Reworking an antibody Fv against a helix-turn-helix domain from Bacteroidota

The target is an HTH cro/C1-type domain-containing protein from Bacteroidota, a member of a well-known family of DNA-binding folds. The site considered here is chemically mixed. Acidic and basic side chains sit close together at the end of a helix, a glycine-containing loop follows, and small greasy residues lie just beyond. A binder has to satisfy the charges without burying them badly, and still find enough nonpolar surface to hold. Structures and binding outcomes alike come from computation; nothing here was measured.

Target sequence: MSTNVIKKNKTKQIRLDICSQFSRVCNMDDIDLFKKNLGKRIAQLREERGLTQPNLGALINKDFQSISRIENGHVNASGYILKQIADALKVSMNDLFDFDSTID

The binder is an antibody Fv, numbered sequentially along each chain.

Starting design, heavy and light chains: VH: QVQLVQSGAEVQKPGASVKVSCKASGYTFTKLHINWVRQATGQGLEWMGWMYPKTGTAGYAQKFQGRVTLTRNTSISTAYMELTSLRSEDTAVYYCATGPFDPDIPKGVLEYWGQGTLVTVSS VL: DIQLTQSPSSLSASVGDSVTITCRASQGIINFLAWYQQRPGKVPEVLIYAASNLQSGVPSRFSGSGSGTDFTLTISSLQPEDVATYYCQKAIGIDSTFGQGTRLEIK

In the starting model, the heavy chain covered target Glu48 with His33, Trp50, Tyr52, Thr55 and Thr57, and Trp50 also reached target Arg49. Heavy Lys107 lay on target Gly50. The light chain placed Ile30 on target Ala58, Phe32 on Asn55, Ile92 on Leu59 and Ile94 on Arg49, while its Asp95 formed a salt bridge with target Lys90. Light Lys90 sat near that same target lysine, like charge facing like.

The first mutant carried heavy Thr57→Phe, in CDR-H2. This edit, compared with the starting design, was predicted to produce equivalent binding. Thr57 had both hydrogen-bonded to target Glu48 and packed against it; Phe57 kept only the packing. A plausible reading is that the larger ring's added bulk made up for the lost polar contact. The starting design remained the working design.

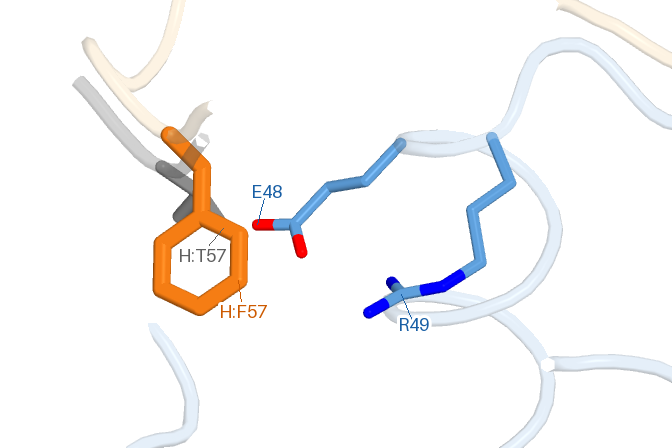
Heavy Thr57→Phe, with the old side chain in gray, the new one in orange and target residues Glu48 and Arg49 in blue. These views use one predicted model apiece and draw its polar contacts as dashes; some don't hold up in repeat predictions, and the text doesn't count them.

Next came heavy His33→Tyr, in CDR-H1. Adopting it was predicted to hold the target more weakly. The His33 side chain had hydrogen-bonded to the backbone of target Glu48 and packed on that residue, whereas Tyr33 could not be placed reliably in the model. Tyrosine is bulkier than histidine, and it may simply have fitted poorly. His33 stayed.

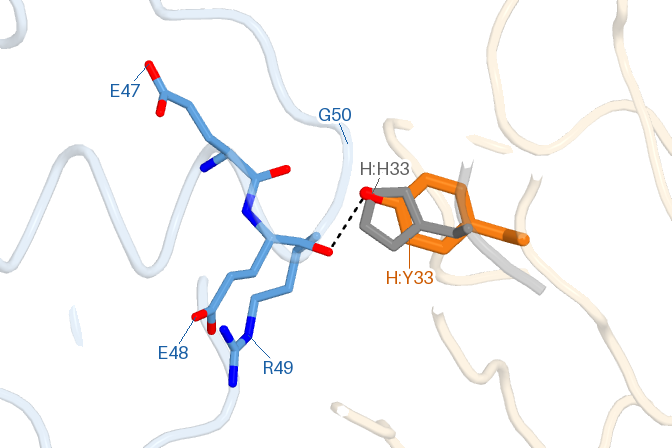
Heavy His33→Tyr, drawn with target residues Glu47, Glu48, Arg49 and Gly50.

The following mutant paired heavy Thr57→Asn with light Phe32→Trp, the latter in CDR-L1. The double variant was predicted to gain affinity for the target. Asn57 preserved both the hydrogen bond to target Glu48 and the packing there. Trp32 kept Phe32's contact with target Asn55 and added Ala58 and Leu59, as might be expected of a larger aromatic side chain. The two edits arrived together, so the gain cannot be assigned to either. Both were carried into the working design.

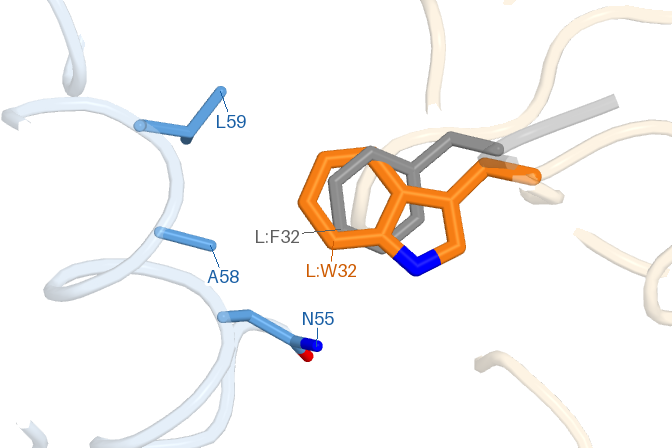
Light Phe32→Trp, drawn with target residues Asn55, Ala58 and Leu59.

Heavy Lys107→Arg, in CDR-H3, was then combined with light Trp32→Phe, a return to the original residue. The sequence containing the pair was predicted to bind the target with unchanged tightness. Arg107 packed on target Gly50 just as Lys107 had, with the positive charge conserved. Phe32 gave up target Ala58 but held Asn55 and Leu59, and light Ile30 packed on Ala58 instead, which may have offset the smaller ring. Neither edit was kept, and the advantage of Trp32 on its own remained unproven.

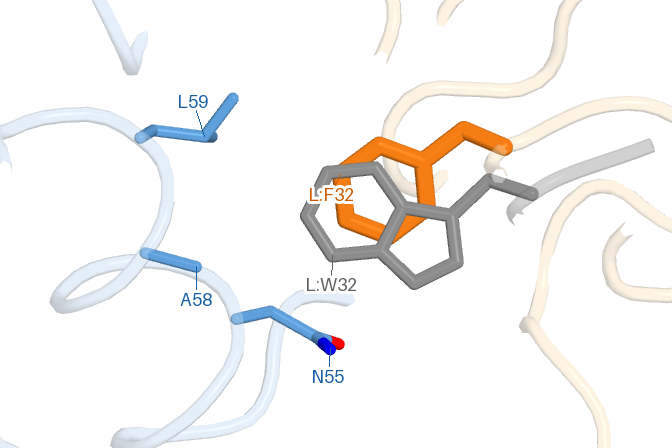
Light Trp32→Phe, drawn with target residues Asn55, Ala58 and Leu59.

Heavy His33 was changed again, this time His33→Leu. With this edit introduced, the prediction was much looser binding. The histidine's hydrogen bond to the backbone of target Glu48 had no substitute, and the model gave Leu33 no dependable position. Leucine has no polar side-chain group with which to replace that bond, a likely contributor to the loss. The working design kept His33.

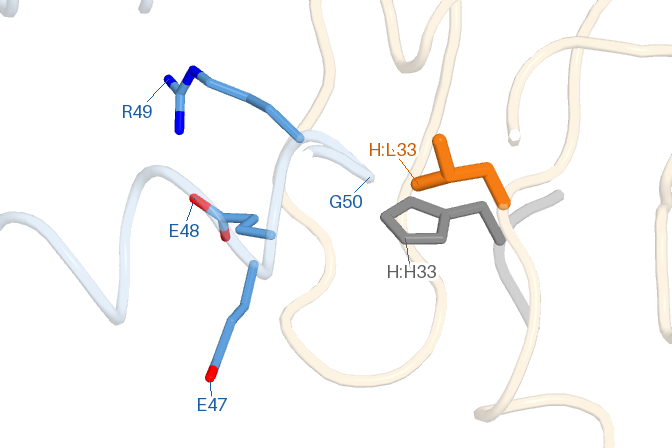
Heavy His33→Leu, drawn with target residues Glu47, Glu48, Arg49 and Gly50.

Another double mutant joined heavy Asn57→Tyr to heavy Lys107→Gly. Predicted affinity diminished versus the working design. Tyr57 still packed on target Glu48 but exchanged its hydrogen bond there for one to target Arg49. Gly107 made only marginal contact with target Gly50 and Asn55, where Lys107 had packed on Gly50. Elsewhere, heavy Tyr52 and Lys54 picked up target Glu47, the lysine through a salt bridge, while light Ile92 lost its packing on target Leu59. Glycine's missing side chain may have cost contact, but the pair does not show which edit was responsible. Both were dropped.

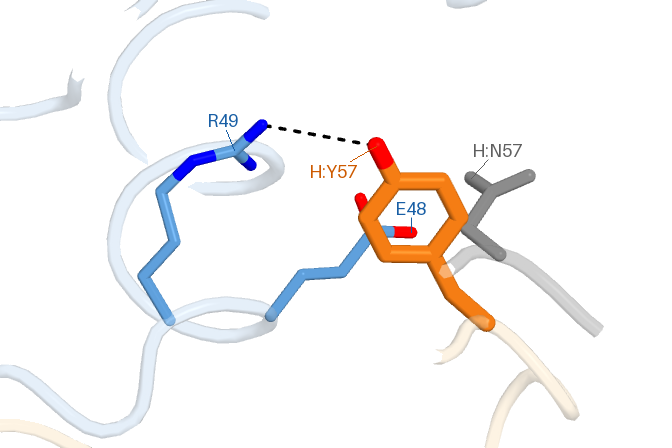
Heavy Asn57→Tyr, drawn with target residues Glu48 and Arg49.

Attention moved to CDR-L3 with light Gly93→Val. This edit was predicted to produce looser binding than the working design. Gly93 had only grazed target Arg49, Gly50 and Leu51; Val93 packed firmly on the first two. Yet light Ile94 lost its backbone-to-backbone hydrogen bond with target Arg49, and light Ile92 came off target Leu59, though heavy Thr55 gained packing on Glu48. The bulk added at position 93 probably disturbed its neighbors. Gly93 was retained.

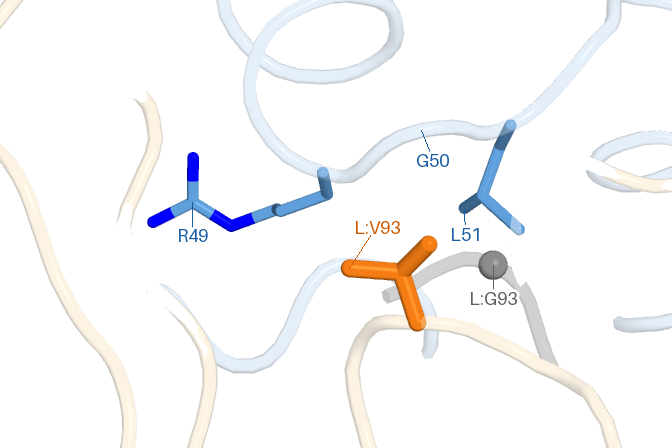
Light Gly93→Val, drawn with target residues Arg49, Gly50 and Leu51.

The neighboring residue was edited next, light Ile94→Leu. Should it be adopted, the prediction was that the target would be held more tightly. Leu94 kept the backbone-to-backbone hydrogen bond with target Arg49 and the packing on that residue, and it extended to target Gly50. Light Lys90 also no longer sat close to target Lys90. Isoleucine and leucine match in size and are both nonpolar, so the benefit seems to lie in the side chain's shape. Leu94 joined Asn57 and Trp32 in the working design.

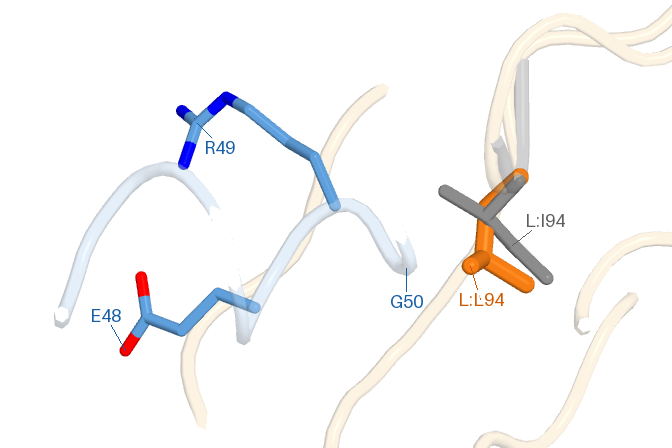
Light Ile94→Leu, drawn with target residues Glu48, Arg49 and Gly50.

Two CDR-H2 edits were then made together, heavy Trp50→Phe and heavy Thr55→Ser. The double variant was predicted to lose a great deal of affinity for the target. Trp50 had packed on target Glu48 and Arg49, and Thr55 had hydrogen-bonded to Glu48; neither replacement settled into a trustworthy position. Phenylalanine is smaller than tryptophan and may have covered the charged pair less well, but the two effects cannot be separated. Both original residues stayed.

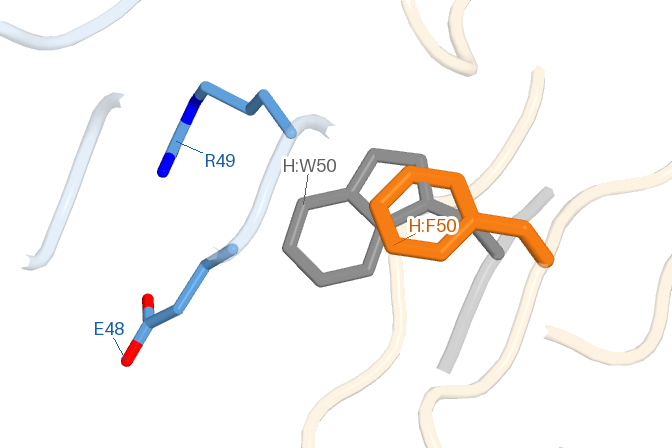
Heavy Trp50→Phe, drawn with target residues Glu48 and Arg49.

Light position 94 was revisited with Leu94→Gln. The sequence containing Gln94 was predicted to bind the target far more loosely. The backbone-to-backbone hydrogen bond with target Arg49 survived, as did packing on that residue; only the contact with target Gly50 disappeared. So modest a change in contacts hardly accounts for so large a loss, though a polar side chain may be a poor replacement for a greasy one here. Leu94 was kept.

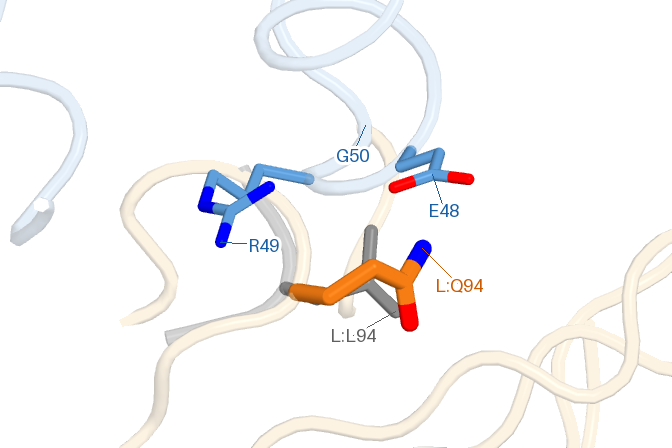
Light Leu94→Gln, drawn with target residues Glu48, Arg49 and Gly50.

The same residue was then stripped back, light Leu94→Gly. With this edit, the prediction was again much looser binding. Leu94's packing on target Arg49 and Gly50 went with its side chain, and the model no longer placed this residue with any assurance. The loss of nonpolar bulk is the simplest inference. The working design was unchanged.

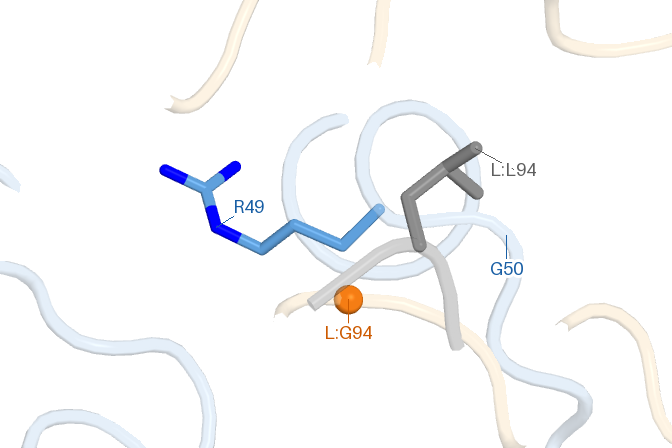
Light Leu94→Gly, drawn with target residues Arg49 and Gly50.

Light Ile30→Arg and light Gly93→Ser were tried as a pair. Predicted affinity fell far below that of the working design. Both original residues had made only slight contacts, Ile30 with target Ala58 and Gly93 with target Arg49, Gly50 and Leu51, and neither newcomer could be positioned convincingly. Arginine brings a positive charge next to a small nonpolar residue, which may have hurt, but serine's share is unknown. Neither edit was carried forward.

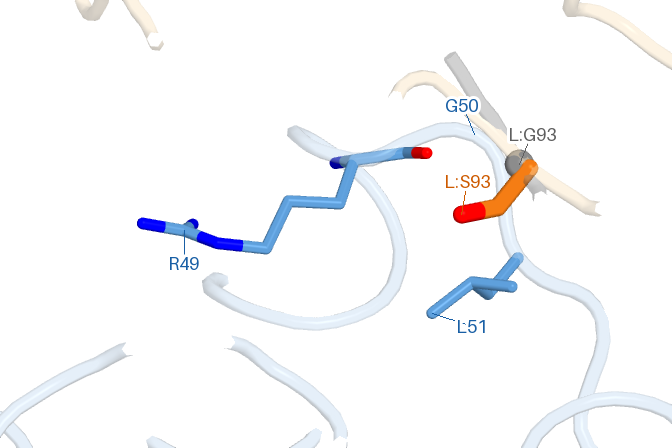
Light Gly93→Ser, the variant laid onto the earlier design's pose, drawn with target residues Arg49, Gly50 and Leu51.

Heavy position 57 came up once more, now as Asn57→Phe. This edit was predicted to produce tighter binding than the working design. The hydrogen bond to target Glu48 was lost, but Phe57 packed on both Glu48 and Arg49, and the whole binder shifted. His33 now hydrogen-bonded to the backbone of target Arg49 instead of that of Glu48, Trp50 left Glu48, and Tyr52 moved from Glu48 to Arg49 and Gly50. Phe57 had brought no gain in the starting design, where it touched only Glu48; the broader nonpolar packing probably mattered here. Phe57 entered the working design.

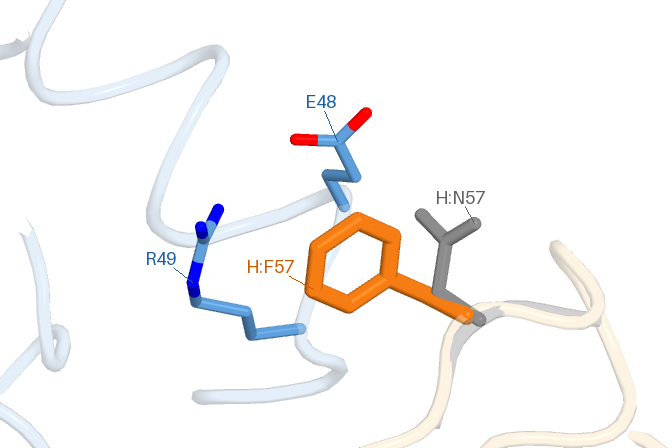
Heavy Asn57→Phe, the old binder laid onto the new pose, drawn with target residues Glu48 and Arg49.

In the shifted pose, light Ile92→Met was paired with light Leu94→Ile. Adopting both was predicted to hold the target more weakly. Ile92 had packed on target Leu59, while Met92 only skimmed Asn55, Ala58 and Leu59. Leu94 had packed on Arg49, Leu51 and Leu89; Ile94 kept the first two but traded Leu89 for target Lys90. Swapping a greasy neighbor for a charged one is a plausible drawback, though Met92 may have contributed. Both edits were set aside.

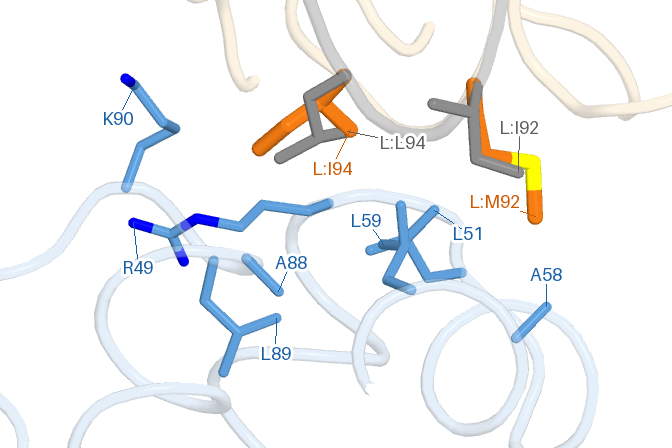
Light Leu94→Ile and light Ile92→Met, drawn with target residues Arg49, Leu51, Ala58, Leu59, Ala88, Leu89 and Lys90.

Light Ile92→Met returned, this time with heavy Lys107→Gly. The double variant was predicted to gain affinity for the target. On paper it gave things up: the Lys107 side chain had hydrogen-bonded to the backbone of target Gly50 and packed on Leu51 and Asn55, while Gly107 had no lasting contact, and Met92 only brushed Leu59. In exchange, heavy His33 packed on target Gly50, the backbone of heavy Pro103 hydrogen-bonded to Asn55, and heavy Pro106 packed on Asn55. Removing the long lysine side chain may have let the rest of the loop come closer. The credit stays shared, and both edits joined the working design.

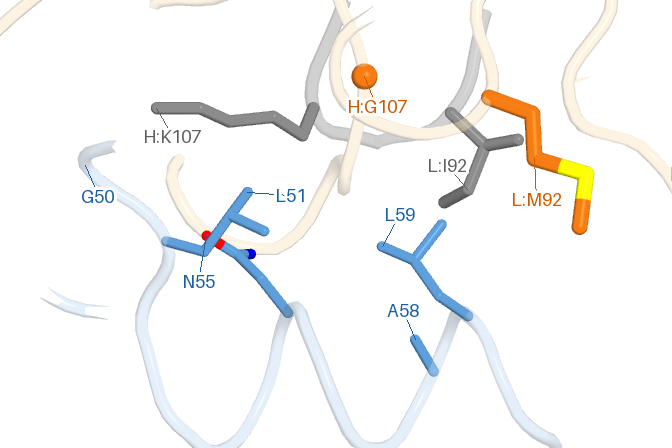
Heavy Lys107→Gly and light Ile92→Met, drawn with target residues Gly50, Leu51, Asn55, Ala58 and Leu59.

Heavy Tyr52→Phe was next combined with light Leu94→Gly. The sequence containing both was predicted to bind the target far more loosely. Tyr52 had packed on target Arg49 and Gly50, and Leu94 on Arg49, Leu51 and Leu89; neither replacement had a well-defined place in the model. Gly94 alone had already brought a large predicted loss in the earlier pose, so missing nonpolar bulk is again a reasonable inference, while the effect of Phe52 stays unresolved. Neither was kept.

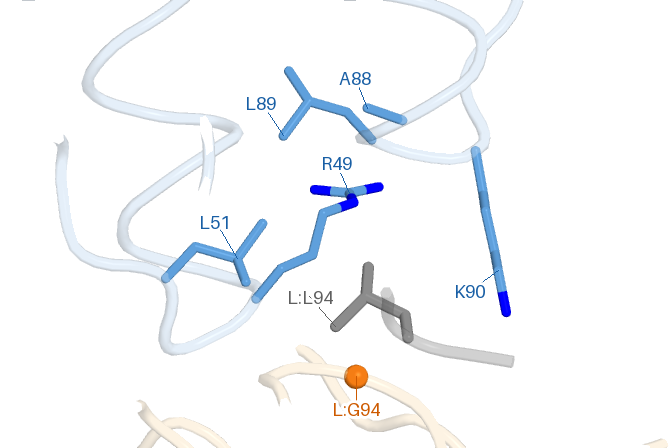
Light Leu94→Gly, drawn with target residues Arg49, Leu51, Ala88, Leu89 and Lys90.

Heavy Thr28→Asn and heavy Pro53→Gln were introduced together, in CDR-H1 and CDR-H2. With them, the prediction was looser binding. None of the four side chains, old or new, held a steady contact with the target, and light Met92 even gained packing on target Leu59. The contacts therefore do not explain the result. Thr28 and Pro53 stayed.

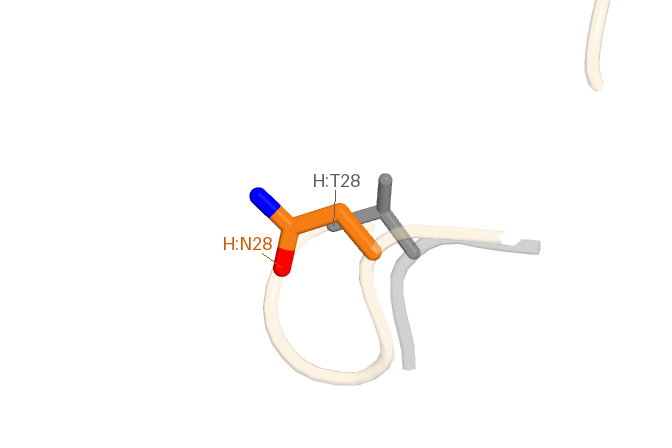
Heavy Thr28→Asn, with no target residue close enough to be drawn.

The best design overall was therefore the one carrying heavy Phe57 and Gly107 with light Trp32, Met92 and Leu94. It was predicted to bind far more tightly than the starting design.

Final design, heavy and light chains: VH: QVQLVQSGAEVQKPGASVKVSCKASGYTFTKLHINWVRQATGQGLEWMGWMYPKTGFAGYAQKFQGRVTLTRNTSISTAYMELTSLRSEDTAVYYCATGPFDPDIPGGVLEYWGQGTLVTVSS VL: DIQLTQSPSSLSASVGDSVTITCRASQGIINWLAWYQQRPGKVPEVLIYAASNLQSGVPSRFSGSGSGTDFTLTISSLQPEDVATYYCQKAMGLDSTFGQGTRLEIK

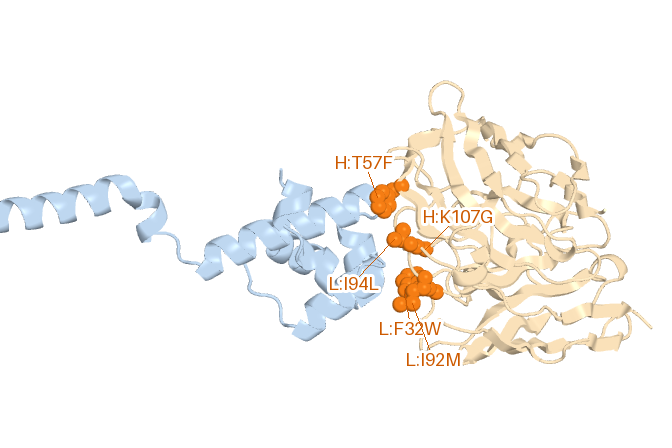
The whole final complex, with the target in pale blue, the binder in pale orange and the side chains that differ from the start as orange spheres.

The predictions favor a binder that treats target Arg49 as the center of the site and surrounds it with nonpolar and aromatic side chains. Light position 94 gives the clearest lesson: it wants leucine. Isoleucine was weaker in the direct comparison, and glutamine and glycine were much weaker. Heavy 57 favors phenylalanine, but only once the surroundings let it reach Arg49 as well as Glu48; tyrosine there was tried only alongside another edit. Heavy 33 should remain histidine, whose side chain hydrogen-bonds to the target backbone, since both tyrosine and leucine lost ground. Heavy Trp50, Thr55 and Tyr52 are best left alone, although their replacements were tested only in pairs.

Near target Asn55, Ala58 and Leu59, the final model uses heavy Pro103 and Pro106, and a bare glycine at heavy 107 appears to suit that arrangement. That glycine accompanied a loss in one pairing and a gain in another, so its value depends on context. An aromatic residue at light 32 looks suitable, with tryptophan's edge over phenylalanine unproven. Light Asp95 was never varied, but its salt bridge with target Lys90 is sensible charge pairing and worth keeping. What to avoid is bulk at light Gly93, polar or missing side chains at light 94, and, more tentatively, a positive charge at light 30. Residues that touch nothing, such as heavy Thr28 and Pro53, should not be assumed free to change.